# Designing a minibinder for UPF0235 protein EYO32_09865

The target is UPF0235 protein EYO32_09865 from Rhodospirillales.

Target sequence: MVAPSNLFYIVNDKFRVIVRLTPKASQNSIVSLAHETDGSVVIKTSVTATPEAGKANTALLKLLATEWKLPKSSLSIIKGATTRRKIIEIAKDRQIVEPVLTAWIKRRANKNVYLER

Starting binder: SEEDESELGEDGPYSREERRRYLRRGFERQVREILEEYGDANSPDARSEIRFARIIYLALLESIQ

This is the structural model for those sequences.
Amino acid sequence: MVAPSNLFYIVNDKFRVIVRLTPKASQNSIVSLAHETDGSVVIKTSVTATPEAGKANTALLKLLATEWKLPKSSLSIIKGATTRRKIIEIAKDRQIVEPVLTAWIKRRANKNVYLER
Amino acid sequence: SEEDESELGEDGPYSREERRRYLRRGFERQVREILEEYGDANSPDARSEIRFARIIYLALLESIQ
Repeated sequence: MVAPSNLFYIVNDKFRVIVRLTPKASQNSIVSLAHETDGSVVIKTSVTATPEAGKANTALLKLLATEWKLPKSSLSIIKGATTRRKIIEIAKDRQIVEPVLTAWIKRRANKNVYLER
Repeated sequence: SEEDESELGEDGPYSREERRRYLRRGFERQVREILEEYGDANSPDARSEIRFARIIYLALLESIQ
């Protein structure tokens, strides 16, 4: 088993990603990539939905599915359902998902010249 | 919490050099864990996972510029 890394990692041939969610925000968006004090990098996200009754979590999964053009049903929160820092698993083979995530991070890196802003 | 966002945020206390150092440590940790899982650096699966980890690391490193 591989310990969490800087953004994306693989467990049992499935990708996982670390996300930080701000509920009750002004818009649904993928805000930035952020460095955490433990050396990891997370995706900062915001949703307009409230945190109660899983609404923010549902909105988060929809946001990520739309961003990556993956079925929402392939995404799940496997840790941190009741906290802002969450681990999302993508239940598709890594050969299908790897090029999607590779292209995505390359696009975000170009936009993320201002990430720490 | 706000301290977490402030500490890790846009113009937080970490210099570019510190951020590069954190990224490198995370990448080195990931490579070490991959090599431990497969037991052989020449394993095609280990090489593939390390290649992906390096792509992510380099993209993130470039974004600090």

Every structure and outcome here is a computed prediction, not a laboratory measurement.

## E10A and G26N

Q: Do E10A and G26N together weaken or strengthen the binder's predicted grip?

A: They weaken it. In the parent, the starting binder, loop residue Glu10 grazes target Arg117, while Gly26 in helix 2 grazes target Asn6 and Gly39. The mutant cannot be placed confidently, and neither replacement can be blamed alone.

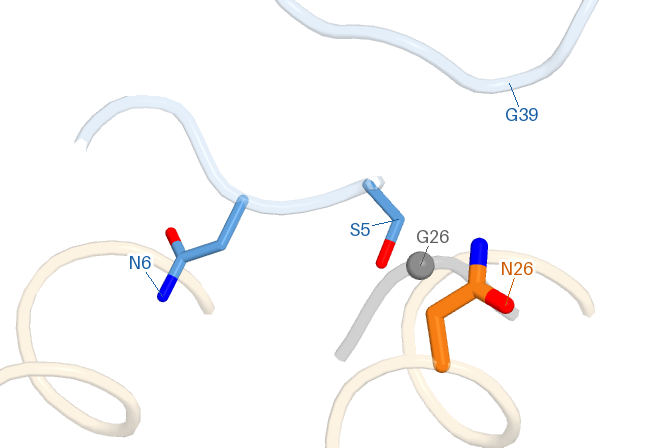
G26N near target Ser5, Asn6 and Gly39, with the old side chain gray, the new one orange and target residues blue. In every panel, a dashed line is a polar contact in that particular model; the text follows the consensus of the predictions, so the two can differ.

## E10Q

Q: Does E10Q strengthen or weaken the modelled complex?

A: It does neither. The binder shifts, and Gln10 brushes target Glu36 and Thr37 instead of Arg117, while binder Glu33 leaves target Val2. The negative charge at position 10 appears dispensable.

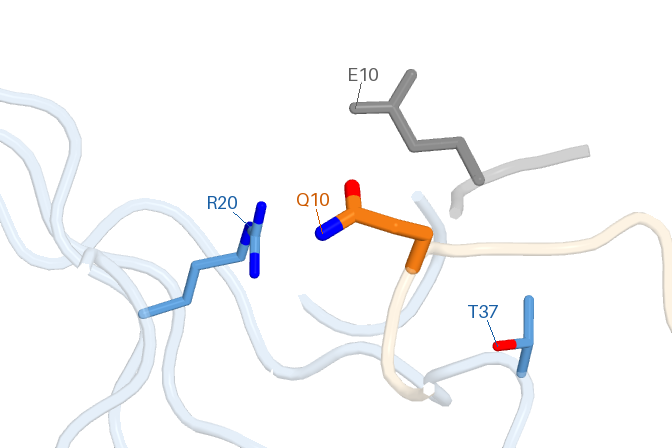
E10Q with target Arg20 and Thr37, the parent overlaid on the new pose.

## G26N and Q30D

Q: What do G26N and Q30D together do to complex formation?

A: They are predicted to disfavour it. Binder Gly26 makes only light contact, but Gln30, also in helix 2, hydrogen-bonds to target Ser5 and the Phe8 backbone. Aspartate is shorter and lacks glutamine's amide donor, so it might not keep those bonds. With two replacements and no reliable pose, the cause remains open.

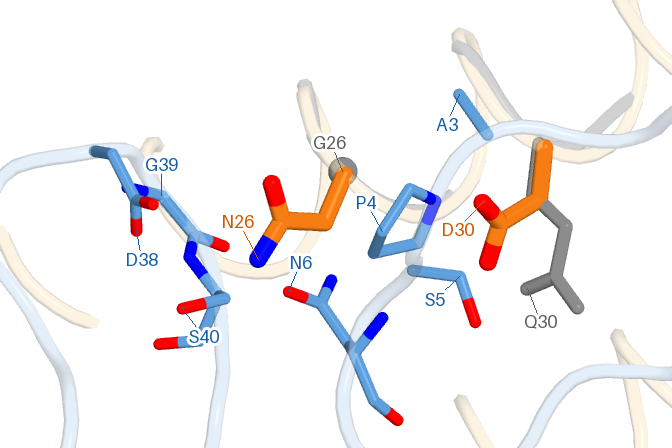
G26N and Q30D on the parent's pose, near target Pro4, Ser5, Asn6 and Gly39.

## L8K

Q: Is L8K expected to help or harm binding?

A: Neither, really. Leu8, in a binder loop, only skims target Thr37. The pose moves and lysine finds no lasting partner, suggesting that this leucine contributes little.

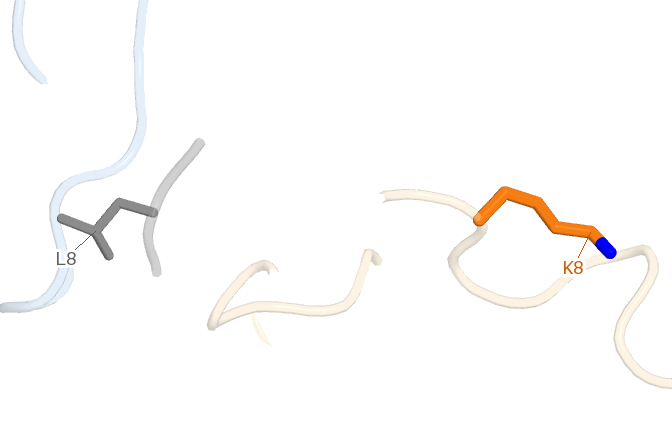
L8K with the parent overlaid on the new pose and no target residue close enough to draw.

## I55S

Q: Does I55S tighten or loosen the predicted grip?

A: It loosens it. Ile55 in binder helix 3 lightly touches target Thr102 and Lys106, and the serine mutant has no dependable pose. Such slight contacts hardly explain the loss. A small polar side chain may support the helix or its hydrophobic face less well.

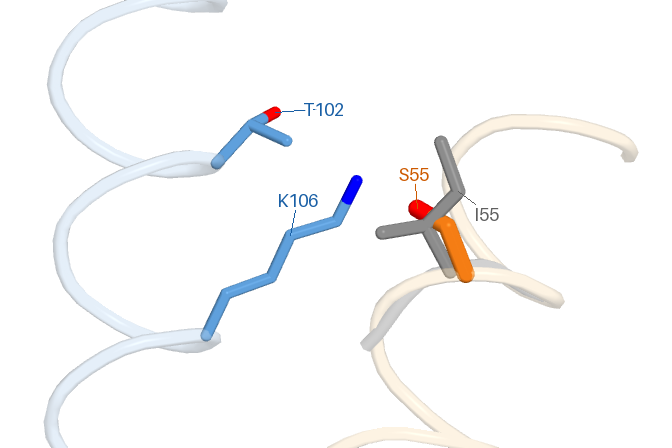
I55S on the parent's pose, beside target Thr102 and Lys106.

## I64E

Q: Is the modelled complex stronger or weaker with I64E?

A: It is about the same. Ile64, in the binder's tail, just reaches target His35, whereas glutamate holds no steady contact. Binder Glu33 also leaves target Val2. Neither lost contact seems important.

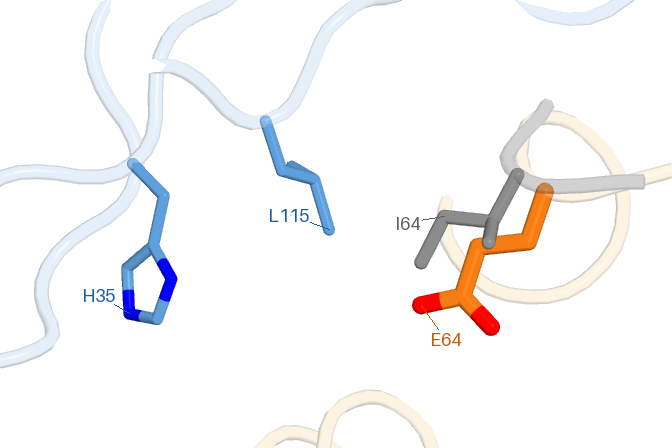
I64E near target His35 and Leu115.

## S1Q

Q: How does S1Q affect complex formation?

A: It is predicted to leave it essentially unaffected. The binder's N-terminal serine has no stable target contact to lose. The mutant's pose is uncertain, so nothing can be said about where glutamine sits.

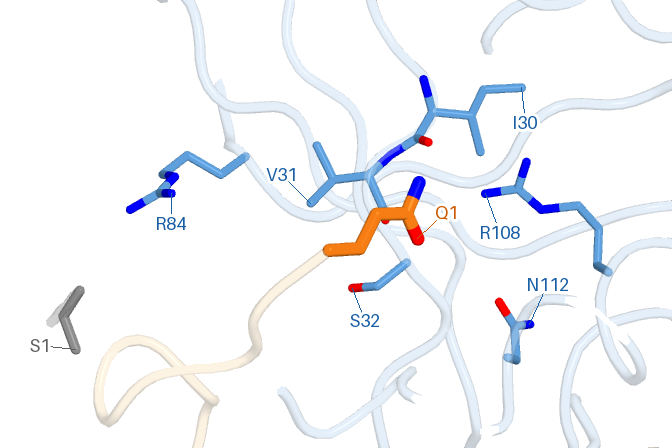
S1Q on the parent's pose, with target residues including Ser32, Arg84 and Arg108.

## L8M

Q: Does L8M help or harm predicted binding?

A: Neither, although the mutant's placement is doubtful. Methionine keeps the hydrophobic character of binder Leu8, which grazes target Thr37, yet fares much as lysine does. This position seems fairly indifferent to chemistry.

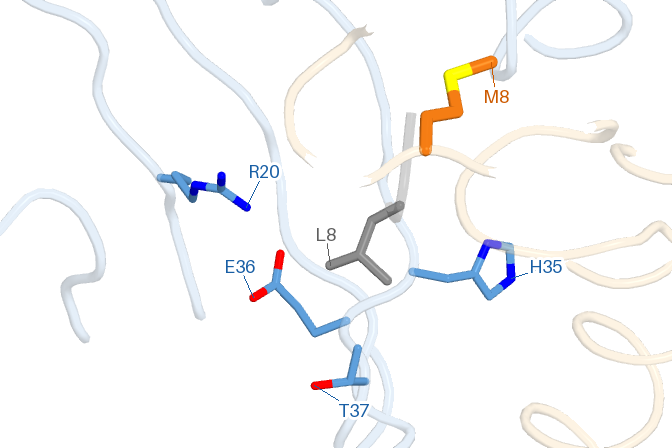
L8M on the parent's pose, near target Arg20, His35, Glu36 and Thr37.

## F52N

Q: Is the predicted grip firmer or weaker with F52N?

A: It is weaker. Phe52 in binder helix 3 rests against target Phe8, Phe15 and Glu98, and the mutant has no convincing pose. A small polar amide is probably a poor substitute for a broad nonpolar ring in this aromatic patch.

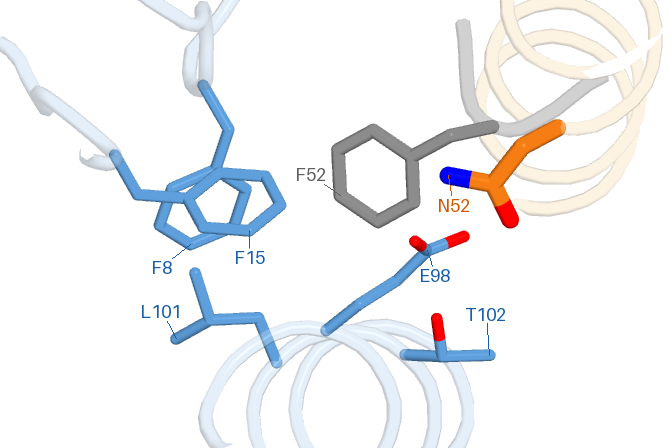
F52N on the parent's pose, among target Phe8, Phe15, Glu98, Leu101 and Thr102.

## S1E

Q: Does S1E strengthen or weaken the computed complex?

A: It does neither, and again the pose is uncertain. Binder Ser1 has no steady partner, and a negative charge there brings no more evident benefit than neutral glutamine.

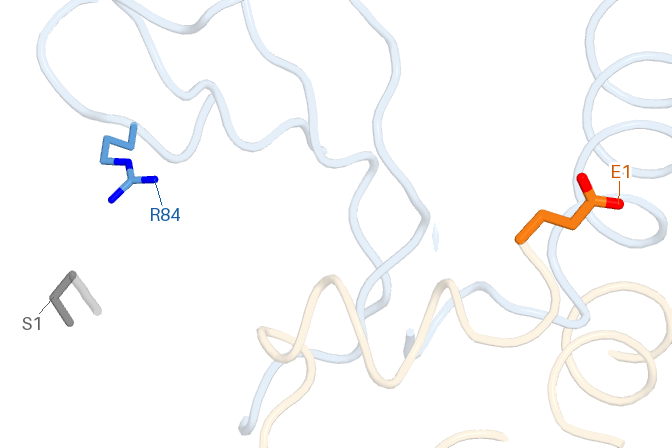
S1E on the parent's pose, with target Arg84.

## S63M

Q: What is the outcome of S63M for complex formation?

A: It is predicted to favour it greatly. Ser63, at the end of binder helix 3, lies against target Ala109 and Asn112. Methionine keeps both and also reaches target Leu33 and Arg108. Its long, flexible, nonpolar side chain probably fills space that serine leaves empty.

The pose shifts too: binder Phe52 gains target Leu101, while binder Glu33 loses target Val2. This mutant becomes the parent.

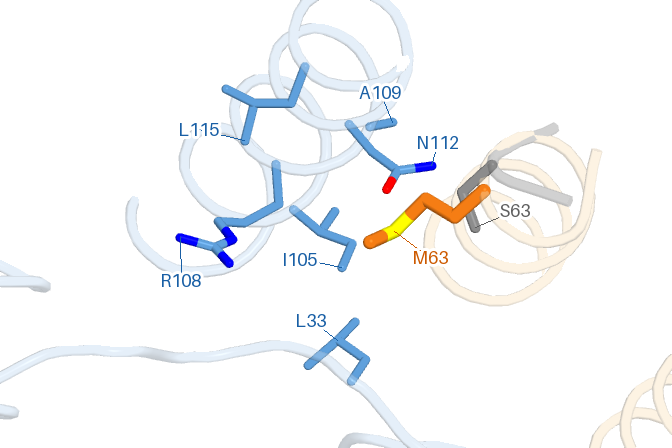
S63M among target Leu33, Ile105, Arg108, Ala109, Asn112 and Leu115.

## A59Y

Q: Should we expect A59Y to help or harm binding?

A: To harm it. Ala59 in binder helix 3 sits against target Ile105. Tyrosine keeps that contact and adds target Lys106 and Ala109, so touching more residues does not guarantee improvement. The ring may be too bulky where the binder and target helices meet, though the contacts do not establish this.

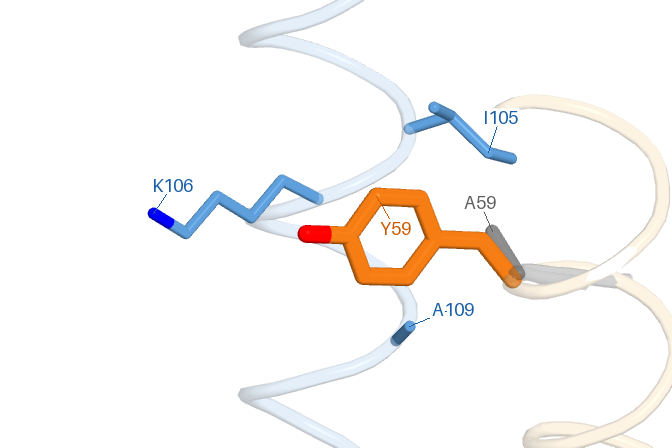
A59Y beside target Ile105, Lys106 and Ala109.

## E5A

Q: Does E5A weaken or strengthen the modelled grip?

A: Neither; it is essentially unchanged. Glu5 in binder helix 1 brushes target His35 and Glu36, and alanine makes no lasting contact. A salt bridge appears elsewhere, between binder Asp45 and target Arg94, without a net gain. The parent keeps Glu5.

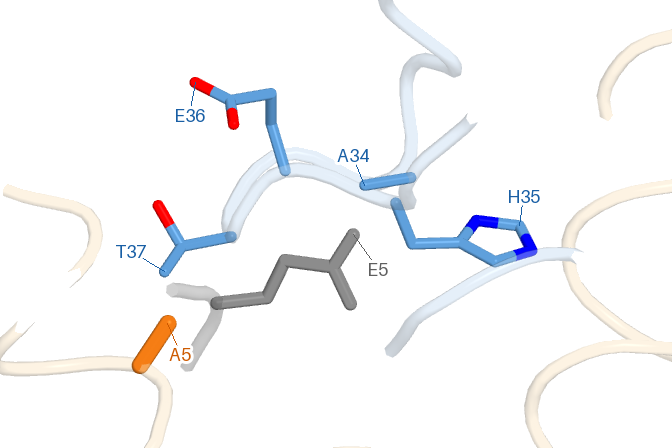
E5A near target Ala34, His35, Glu36 and Thr37.

## G26N and D45G

Q: Do G26N and D45G together strengthen or weaken the predicted complex?

A: They strengthen it. Binder Gly26 only skims target Pro4, Ser5 and Asn6. Asparagine settles against them, and its amide hydrogen-bonds to Asn6 and the target's Gly39 backbone. In binder helix 3, Asp45 has no steady partner, while Gly45 grazes target Arg94.

Target Asn6 also changes partners. It gives up hydrogen bonds with binder Gln30 and the Ala53 backbone, gains one with the binder's Leu23 backbone, and meets binder Leu60.

The new bonds offer a plausible explanation, but G26N is never tested alone and appears in both earlier, unfavourable pairs. Any benefit may depend on Met63 or Gly45, or the gain may come from D45G itself. Both replacements enter the parent.

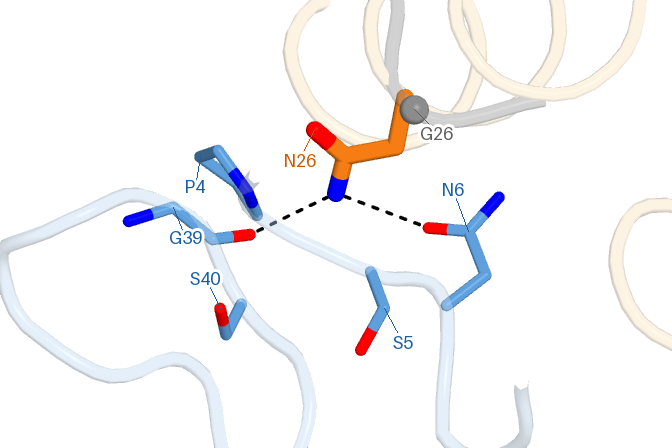
G26N among target Pro4, Ser5, Asn6, Gly39 and Ser40.

## E49D

Q: How does complex formation respond to E49D?

A: It is predicted to be favoured. Glu49 in binder helix 3 lies against target Ile10 and Arg94, forming a salt bridge with the arginine. The shorter aspartate keeps the bridge and the Ile10 contact, but no longer packs against Arg94 and sits near the like charge of target Asp13.

Those local changes hardly explain a gain, which may instead come from the accompanying shift in pose. Binder Pro13 now meets target Arg117, binder Arg19 hydrogen-bonds to the target's Leu115 backbone, and binder Leu23 leans on Leu115. Binder Met63 loses target Arg108. E49D is carried forward.

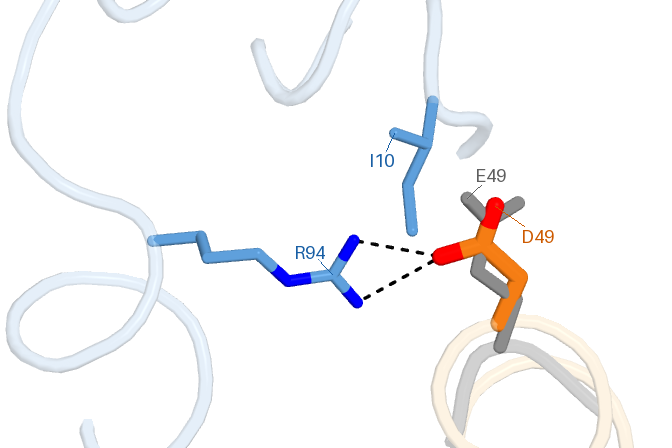
E49D beside target Ile10 and Arg94.

## F27L and Q65L

Q: Do F27L and Q65L together help or harm predicted binding?

A: They harm it greatly. Phe27 in binder helix 2 grazes target Asn6, and terminal Gln65 rests on target Tyr114. Neither leucine holds a steady target contact.

The newly won contacts of binder Pro13, Arg19 and Leu23 with target Arg117 and Leu115 also vanish. Binder Asn26 gains a hydrogen bond to the target's Ser5 backbone and binder Met63 regains target Arg108, evidently without compensating. Losing hold of the target's tail may explain the decline, but either replacement could be responsible. The parent stands.

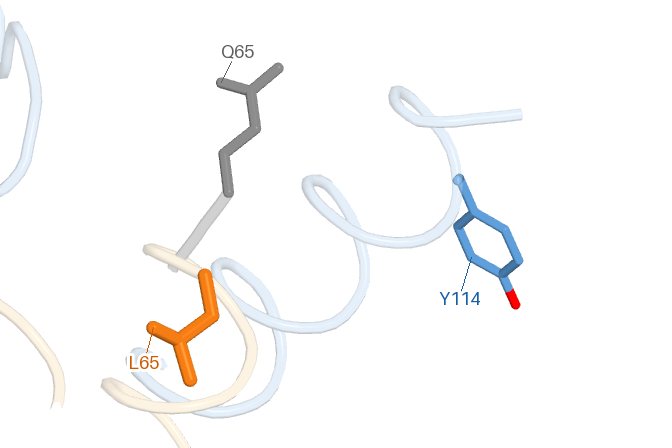
Q65L beside target Tyr114.

## What this target wants from a binder

The best design carries G26N, D45G, E49D and S63M. Its predicted binding is far better than the starting binder's, and its interface is modelled with confidence.

Final binder: SEEDESELGEDGPYSREERRRYLRRNFERQVREILEEYGDANSPGARSDIRFARIIYLALLEMIQ

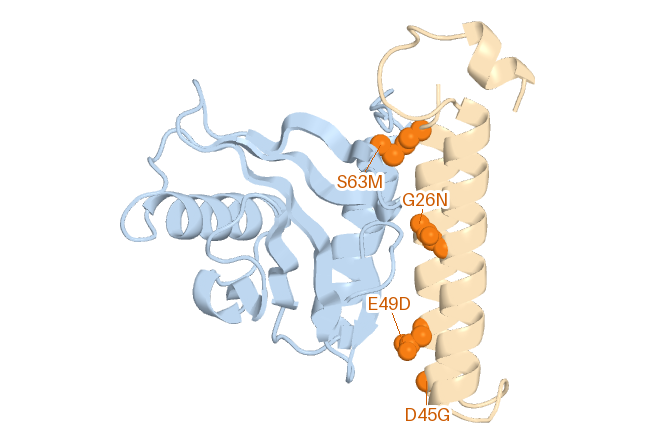
The final complex, with the target pale blue, the binder pale orange and side chains that differ from the start as orange spheres.

The predictions favour a largely nonpolar face on binder helix 3. Position 52 suits an aromatic ring, lying against target Phe8, Ile10, Phe15 and Leu101. Binder Ile55, Ile56 and Leu60 extend this face over target Thr102, Ile105 and Val41, with a small alanine at 59 against Ile105. Position 63 suits a long hydrophobic side chain: methionine, the clearest single gain, ends up against target Leu33, Ala109 and Val113 through Leu115.

Around this face, the models favour polar partners. These are a short acid at binder position 49 for target Arg94 and, alongside Gly45 and Met63, an asparagine at 26 for target Asn6 and the Gly39 backbone. The best design also holds the target's tail, from Tyr114 to Arg117, through binder residues including Pro13, Arg19, Leu23 and Gln65.

The predictions argue against small polar replacements at binder positions 52 and 55, a bulky ring at 59, and the pairs E10A with G26N, G26N with Q30D, and F27L with Q65L. The single replacements tried at binder positions 1, 5, 8, 10 and 64 make little predicted difference.